Scientist: The target is a DUF1858 domain-containing protein from a Nitrospirota bacterium: MLKKMKKEDINPDTKISALLQEHPELMDFFLSLGLCGCEYGHDPSLGWPLWRAAKEKNLQVKELIEEIKKRLP

The starting antibody Fv, numbered sequentially along each chain, is: VH: EVQLQQSGAEIVRSGASVKLSCAASGFDVKGAYIHWVKQRPEQGLEWIGWIMALLGQSAYAPKFQGKATMTADTSSNTAYLQLSRLTSEDTAVYFCNGVEYDEDDTEKNYWGQGTTLTVSS VL: DVLMTQTPLSLPVSLGDQASISCRSSQSLANPKYGLPLEWYLQKPGQSPKLLIYKISERHSGVPDRFSGSGSGTDFTLKISRVEAEDLGVYYCFQVAHFPLTFGGGTKLEIK

This is the structural model for those sequences.
């Protein structure tokens, strides 16, 4: 299967797990936000869309997406 | 239908190593937390650790550091537990346990049937 | 390591009885980062464990409403309102608040 997620396809409904599958280099960024803390093997945030991640961290989803895009080639 | 199919019973000599498998169907191992749990005969459950292949992360209970090595092969959708320098204390049933979440934080929790390991002298 | 102490170790019942199983942790399981960090499992003879309750009180899919979980801090309880034959086995609590993750020692629910 060809990869289908491009930088411009990233939107508020994009899941964190889908992003990390395509772009594992984003892991440190999400950890810095307190997301995807896998220490206990029971962290549900990997299943969250970006809008929910933004909401839970008191961020604007547009700004979160911009920060993600800055970290991608 | 979701399944975790574990490899068959093993009889292995003391001092050797063994690699147990846990093949998943109906979900992707890569995106799930795969836990391993030990149960000695007539005893309770002991947590060994977890592996999450998507993140390249794993964690081991201190008791199993140096004893257990967890890996995953995403192309075959299979998780593995390797146990080294086997002793009689390693005789047990070993379970794999898959955990994933829906976007509403509902936990999905799956168990393999267990693999019986017998360590002979 | 967090010690999870279950009482009683054995709980003999008649079918139709109410049953109550206690789980006490050696440290508070309150963790603002991860929410509700206590699960209950049932292991029937010859079977793998099965999740009954997660997040202290949330029933897993397919679990009958006669099972309920409650508690906070260090004290947690699993209740069965009317015990049925399919409920017999060993119950384990499991904490996911502190590393390493730990199970309780088990409570065997068995016929009087």
């Amino acid at each position: 299967m060809l990869k289908k997620m491009k930088k411009e396809d990233i939107n508020p409904d994009t899941k964190i797990s889908a992003l990390l599958q395509e772009h594992p280099e984003l892991m440190d960024f999400f950890l810095s936000l307190g997301l995807c803390g896998c220490e206990y093997g029971h962290d549900p945030s990997l299943g969250w869309p970006l809008w929910r991640a933004a909401k839970e961290k008191n961020l604007q989803v547009k700004e979160l997406i911009e920060e993600i895009k800055k970290r991608l080639p | 239908e979701v399944q975790l199919q574990q490899s068959g019973a093993e009889i292995v000599r003391s001092g050797a190593s063994v690699k147990l498998s846990c093949a998943a169907s109906g979900f992707d191992v890569k995106g799930a937390y795969i836990h391993w749990v030990k149960q000695r005969p007539e005893q309770g459950l002991e947590w060994i650790g977890w592996i999450m292949a998507l993140l390249g992360q794993s964690a081991y209970a201190p008791k199993f550091q140096g004893k257990a090595t967890m890996t995953a092969d995403t192309s075959s959708n299979t998780a593995y537990l390797q146990l080294s320098r086997l002793t009689s204390e390693d005789t047990a049933v070993y379970f794999c346990n898959g955990v994933e979440y829906d976007e509403d934080d509902t936990e999905k929790n799956y168990w393999g049937q267990g693999t019986t390991l017998t360590v002979s002298s | 390591d967090v010690l999870m102490t279950q009482t009683p170790l054995s709980l003999p019942v008649s079918l139709g009885d109410q049953a109550s199983i206690s789980c006490r942790s050696s440290q508070s399981l309150a963790n603002p980062k991860y929410g509700l960090p206590l699960e209950w499992y049932l292991q029937k003879p010859g079977q793998s464990p099965k999740l009954l309750i997660y997040k202290i009180s949330e029933r897993h899919s397919g679990v009958p409403d006669r099972f309920s979980g409650s508690g906070s801090g260090t004290d947690f309880t699993l209740k069965i309102s009317r015990v049925e034959a399919e409920d017999l086995g060993v119950y384990y609590c499991f904490q996911v608040a502190h590393f390493p993750l730990t199970f309780g020692g088990g409570t065997k629910l068995e016929i009087k």

Colleague: All structures and binding outcomes here are computed, with no measurements behind them.

Scientist: What's the verdict on editing the light chain's L:Tyr34 to Ile?

Colleague: Neutral: predicted binding is about the same. Either side chain packs against target Tyr40 from CDR-L1, so that contact seems not to need a ring. The start remains the working design.

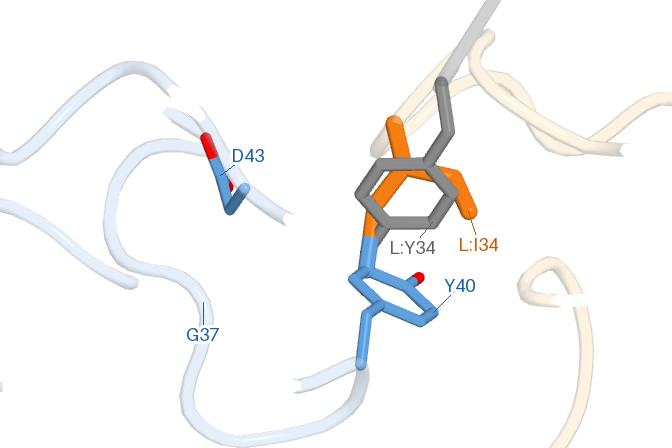
L:Tyr34 to Ile beside target Gly37, Tyr40 and Asp43, with the old side chain gray, the new one orange and target residues blue. In every panel, a dashed line is a polar contact in that particular model; some don't hold up in repeat predictions, and the text doesn't count them.

Scientist: If we changed the heavy chain's H:Glu107 to Met, plus L:His98 to Lys and L:Leu101 to Gln, would binding suffer?

Colleague: Yes, predicted binding suffers, so we drop them. In CDR-L3, L:Leu101 packs on target Tyr40 and L:His98 grazes it, while H:Glu107 in CDR-H3 grazes target His42. Polar Gln may suit the aromatic ring less than Leu, but the variant has no reliable pose to check.

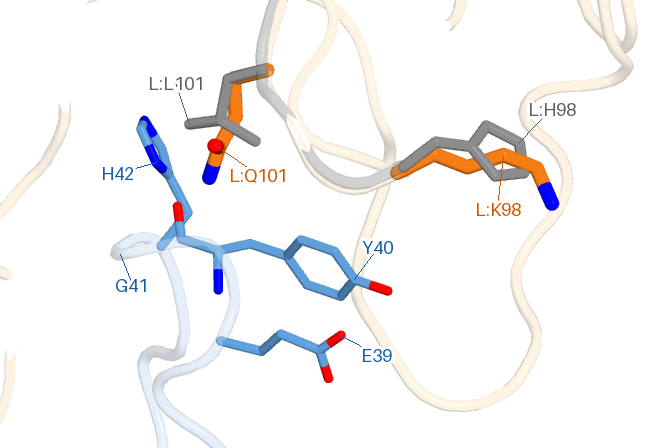
L:Leu101 to Gln and L:His98 to Lys, overlaid on the earlier pose near target Glu39, Tyr40, Gly41 and His42.

Scientist: What happens with H:Leu54 to Lys, H:Asp105 to Gly, L:Val96 to Ile and L:Phe99 to Met?

Colleague: Predicted binding gets weaker, and we keep none. H:Asp105 in CDR-H3 makes a salt bridge with target Arg52 and a hydrogen bond to Trp48, which Gly's missing side chain cannot supply. That is only a suspect: the other edits alter residues near target Ser17, His42 and Tyr40, and the new pose is uncertain.

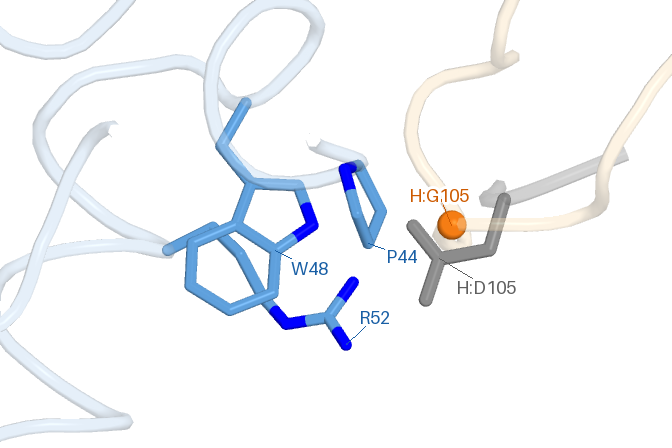
H:Asp105 to Gly with target Pro44, Trp48 and Arg52.

Scientist: Do H:Gln57 to Arg, H:Glu100 to Gln and L:Phe94 to Val cost us anything?

Colleague: No, they bring a large predicted gain and give us a new working design. In CDR-H2, H:Gln57 only skims the target, whereas the longer Arg hydrogen-bonds to the backbone of target Cys36 and packs on Gly37. Neither other new residue makes steady contact. Arg is the likeliest contributor, though it isn't isolated.

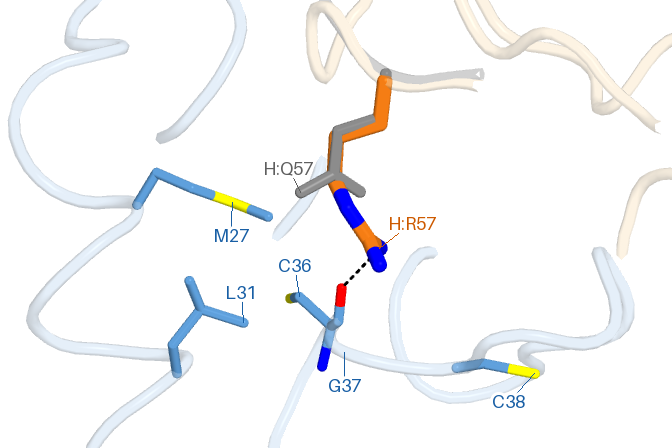
H:Gln57 to Arg with target Met27, Leu31, Cys36, Gly37 and Cys38.

Scientist: What's the verdict on H:Tyr33 to Lys, H:His35 to Leu, H:Leu55 to His and L:Phe99 to His?

Colleague: Very unfavourable, with much weaker predicted binding, so they're discarded. In CDR-H1, Lys bonds to target Gly41's backbone but loses Tyr's packing on Gly41, Asp43 and Leu46. Leu cannot make H:His35's hydrogen bond to Gly41. H:His55 loses target Leu46, L:His99 loses steady contact, and the unedited H:Trp50 lets go of target Glu39 through Gly41.

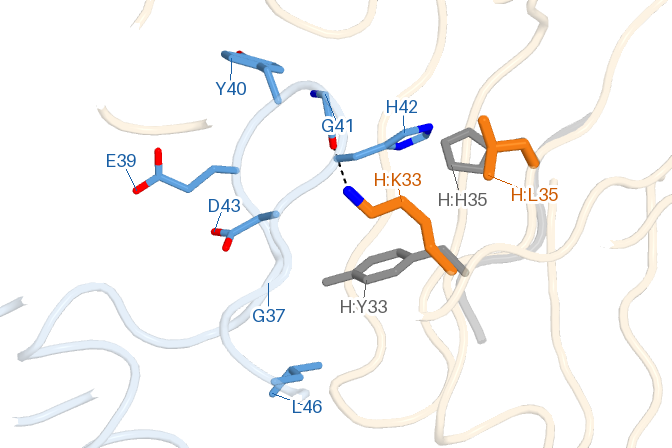
H:Tyr33 to Lys and H:His35 to Leu with target Gly37, Glu39 through Asp43, and Leu46.

Scientist: If we made H:Lys30 to Arg, H:Arg57 to Gln, L:Asn31 to Gly and L:Val96 to Ile, would binding suffer?

Colleague: Yes, it's predicted to suffer, and the working design stays. Returning to H:Gln57 removes the bond to target Cys36, which fits Arg being useful. But L:Ile96 also loses target Tyr40, so the blame may be shared. The other two positions have little or no contact.

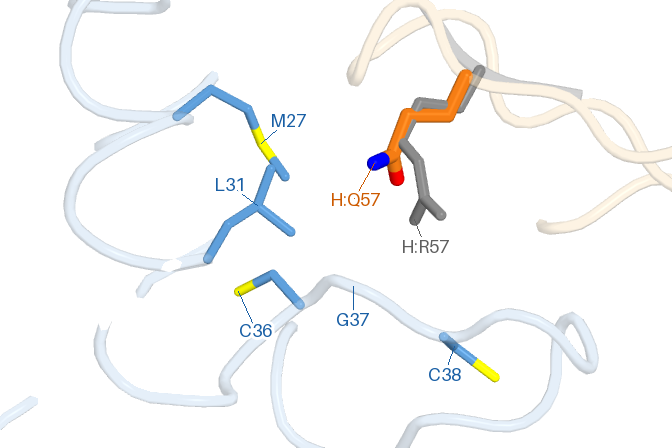
H:Arg57 to Gln with target Met27, Leu31, Cys36, Gly37 and Cys38.

Scientist: What happens if we go with H:Asp28 to Glu?

Colleague: Nothing much; predicted binding is roughly unchanged. This CDR-H1 position keeps its charge, and neither side chain steadily reaches the target. We leave it as Asp.

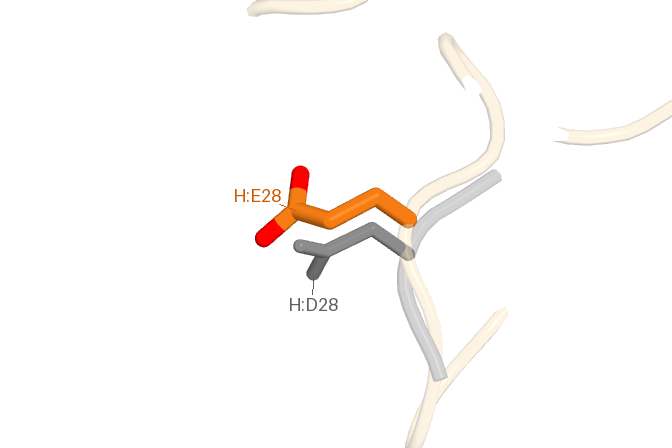
H:Asp28 to Glu, with no target residue close enough to draw.

Scientist: Does H:Tyr33 to Lys alone cost us anything?

Colleague: Yes, a great deal of predicted binding, so Tyr stays. No trustworthy pose emerges. The broad ring normally lies against target Gly41, Asp43 and Leu46, and a thin, charged chain probably cannot fill that space.

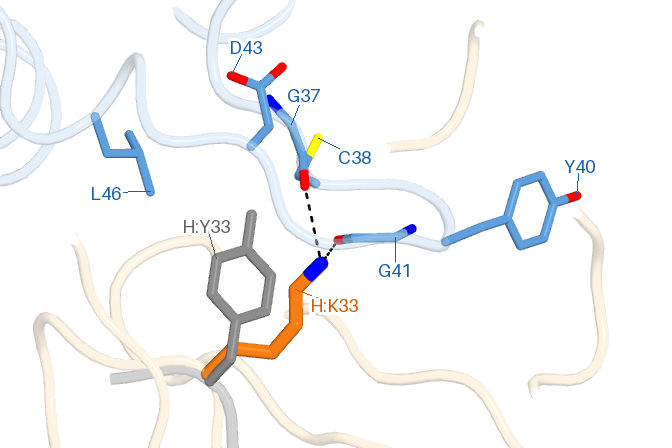
H:Tyr33 to Lys with target Gly37, Cys38, Tyr40, Gly41, Asp43 and Leu46.

Scientist: What's the verdict on H:Gly31 to Leu?

Colleague: Favourable: predicted binding improves, and this becomes the working design. Gly has no steady contact, while Leu brushes target Gln21 from CDR-H1. Elsewhere, L:Tyr34 gains packing on target Asp43 and L:Glu39 bonds to target His42. Leu's own contact is so light that the benefit may be indirect, perhaps from a less flexible loop.

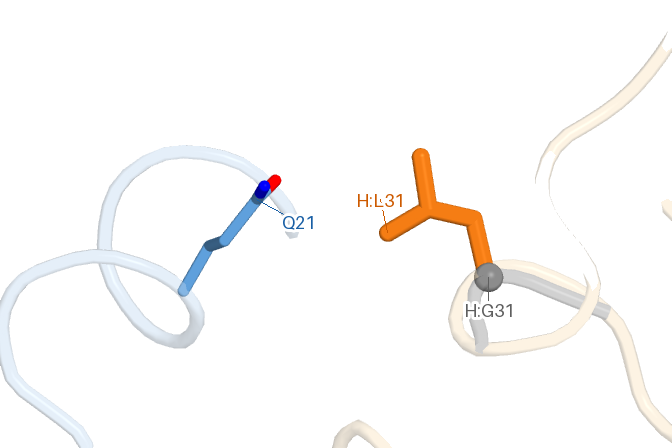
H:Gly31 to Leu beside target Gln21.

Scientist: If we changed H:Tyr101 to Ile, would binding suffer?

Colleague: Yes, the prediction is weaker, so we keep Tyr. Its ring in CDR-H3 spans target His42, Asp43 and Pro44. The shorter Ile misses Asp43, and H:Asp105 and L:Tyr34 lose packing too, suggesting the ring supports its neighbours.

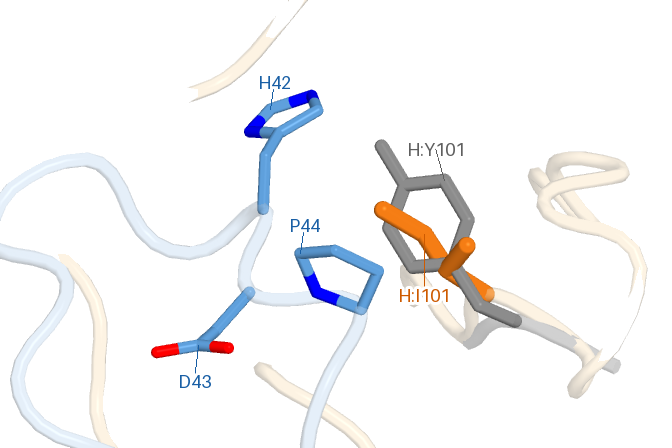
H:Tyr101 to Ile with target His42, Asp43 and Pro44.

Scientist: What happens with H:Tyr33 to Lys now that H:Leu31 is in place?

Colleague: Predicted binding gets much weaker, and we reject it again. Lys bonds to target Gly41's backbone, but the ring's packing goes, along with the backbone bonds from H:His35 to Gly41 and H:Trp50 to target Glu39. Tyr apparently helps seat this whole target loop.

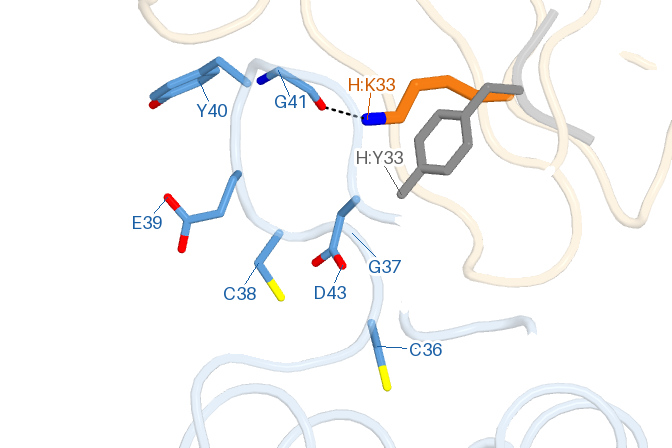
H:Tyr33 to Lys with target Cys36 through Gly41, and Asp43.

Scientist: Does H:Leu54 to Phe cost us anything?

Colleague: Yes, the predicted loss is large, so Leu stays. Both pack from CDR-H2 on the target helix at Ser17, Leu20 and Gln21. H:Tyr33 loses target Asp43, while H:Tyr101 gains a bond to target His42's backbone. The rigid ring may fit poorly, but the contacts don't explain so large a drop.

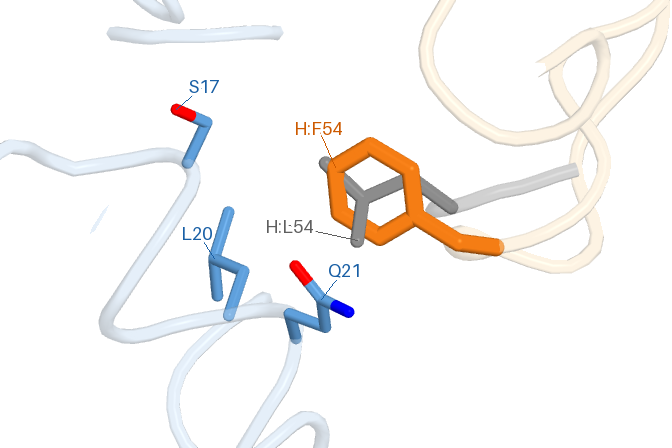
H:Leu54 to Phe with target Ser17, Leu20 and Gln21.

Scientist: What's the verdict on H:Leu55 to Thr?

Colleague: Unfavourable, with weaker predicted binding, and we don't adopt it. This CDR-H2 position still touches target Met27 and Leu46, but a smaller, partly polar side chain probably covers those hydrophobic residues less well.

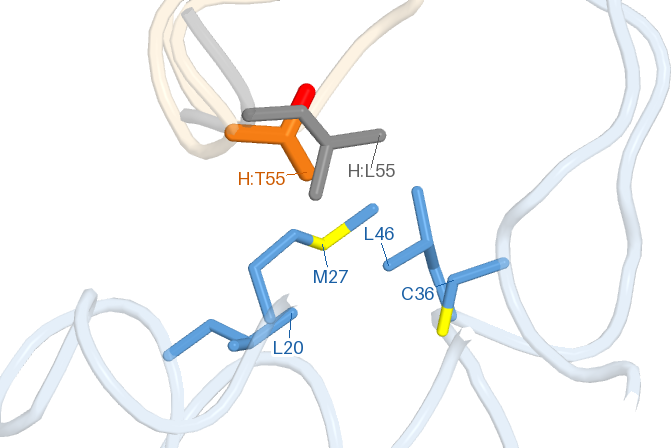
H:Leu55 to Thr with target Leu20, Met27, Cys36 and Leu46.

Scientist: If we made H:Glu107 to Gln, would binding suffer?

Colleague: No, it's expected to hold steady. Both only graze target His42, so the charge seems to matter little. The working design keeps Glu.

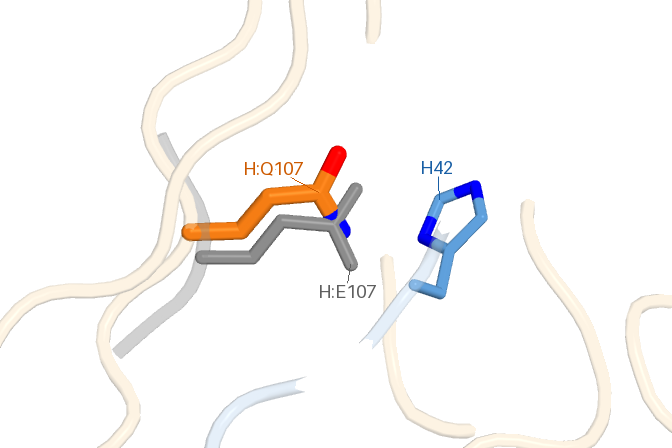
H:Glu107 to Gln beside target His42.

Scientist: What happens if we go with H:Val99 to Thr?

Colleague: Predicted binding weakens, so Val stays. It packs on target His42 from CDR-H3, while Thr hardly reaches it. Their shapes are similar, which suggests this spot prefers a methyl to a hydroxyl.

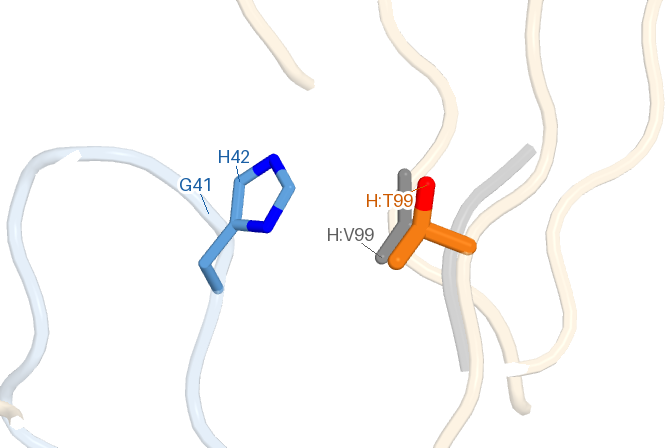
H:Val99 to Thr with target Gly41 and His42.

Scientist: Do H:Leu55 to Ile, H:Tyr101 to Phe, L:Asn31 to Tyr and L:Leu101 to Ile cost us anything?

Colleague: Yes, predicted binding falls, and none is kept. The three conservative edits retain their packing partners, and L:Tyr31 loses only a faint touch on target Tyr40. Altered branching or the missing hydroxyl could matter, but the contacts don't identify a cause.

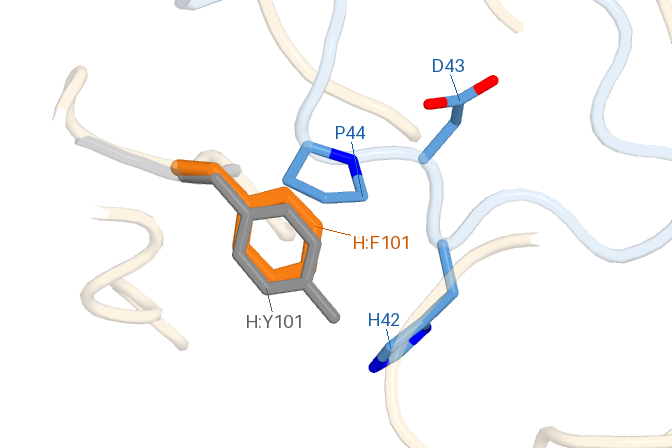
H:Tyr101 to Phe with target His42, Asp43 and Pro44.

Scientist: What's the verdict on H:Asp28 to Glu, H:Lys30 to Ile, H:Ser58 to Asn and L:Val96 to Ile?

Colleague: Favourable: predicted binding improves, and all four enter the working design. H:Glu28 now hydrogen-bonds to target Gln21, which H:Ile30 brushes. H:Asn58 makes no steady contact. L:Ile96 packs on target His42 as Val does, and His42 exchanges its bond with L:Glu39 for one with H:Tyr101. Since H:Glu28 alone is neutral in an earlier design, any benefit from it may depend on its new neighbours. No single edit can take the credit.

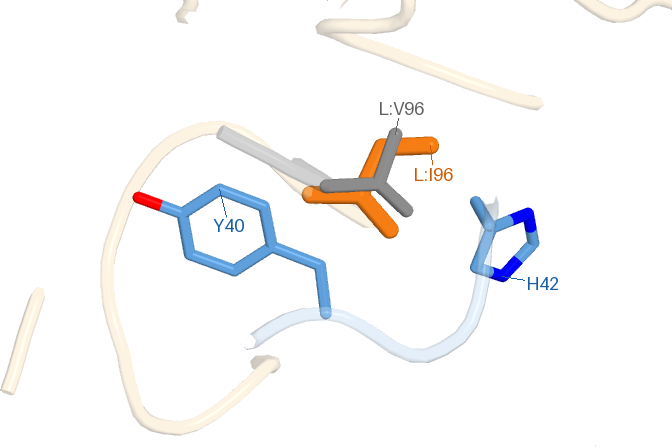
L:Val96 to Ile with target Tyr40 and His42.

Scientist: If we made H:Leu31 to Gly, H:Tyr101 to Thr and L:Leu101 to Phe, would binding suffer?

Colleague: Yes, severely in the prediction, so they're dropped. The pose is unresolved, but the edits undo the helpful Leu, remove the ring spanning target His42 to Pro44, and add bulk beside target Tyr40. Any could contribute.

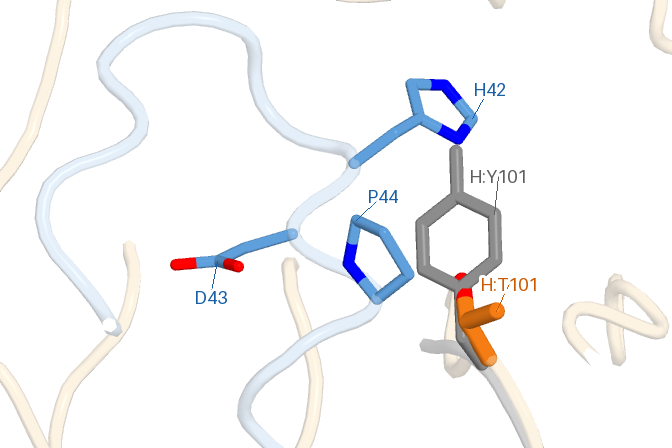
H:Tyr101 to Thr with target His42, Asp43 and Pro44.

Scientist: Which design is best overall?

Colleague: The one carrying H:Glu28, H:Ile30, H:Leu31, H:Arg57, H:Asn58, H:Gln100, L:Val94 and L:Ile96. It has a confidently modelled interface and far better predicted binding than the start: VH: EVQLQQSGAEIVRSGASVKLSCAASGFEVILAYIHWVKQRPEQGLEWIGWIMALLGRNAYAPKFQGKATMTADTSSNTAYLQLSRLTSEDTAVYFCNGVQYDEDDTEKNYWGQGTTLTVSS VL: DVLMTQTPLSLPVSLGDQASISCRSSQSLANPKYGLPLEWYLQKPGQSPKLLIYKISERHSGVPDRFSGSGSGTDFTLKISRVEAEDLGVYYCVQIAHFPLTFGGGTKLEIK

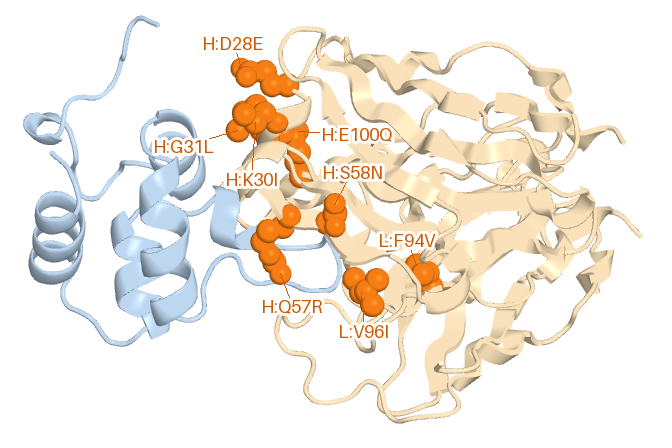
The final complex, target pale blue and binder pale orange, with side chains that differ from the start as orange spheres.

Scientist: So what does this target want from a binder?

Colleague: The predictions favour a close grip on its loop from Cys36 to Asp43. That means aromatic rings at H:Tyr33 and H:Tyr101, backbone hydrogen bonds from H:His35, H:Trp50 and H:Arg57, and nonpolar packing from H:Val99 on target His42 and L:Leu101 on target Tyr40.

Around that loop, they favour Leu at H:54 against the Ser17 to Gln21 helix, Leu at H:55 over target Met27 and Leu46, and Leu over Gly at H:31. H:Asp105 supplies an acidic partner for target Arg52, though its value, like that of H:His35, H:Trp50, H:Arg57 and L:Leu101, isn't tested alone.

They argue against Lys at H:33, Phe at H:54, Thr at H:55 or H:99, and losing the ring at H:101. Even an edit that keeps the same contact partners can weaken predicted binding, so size and polarity have to suit the spot.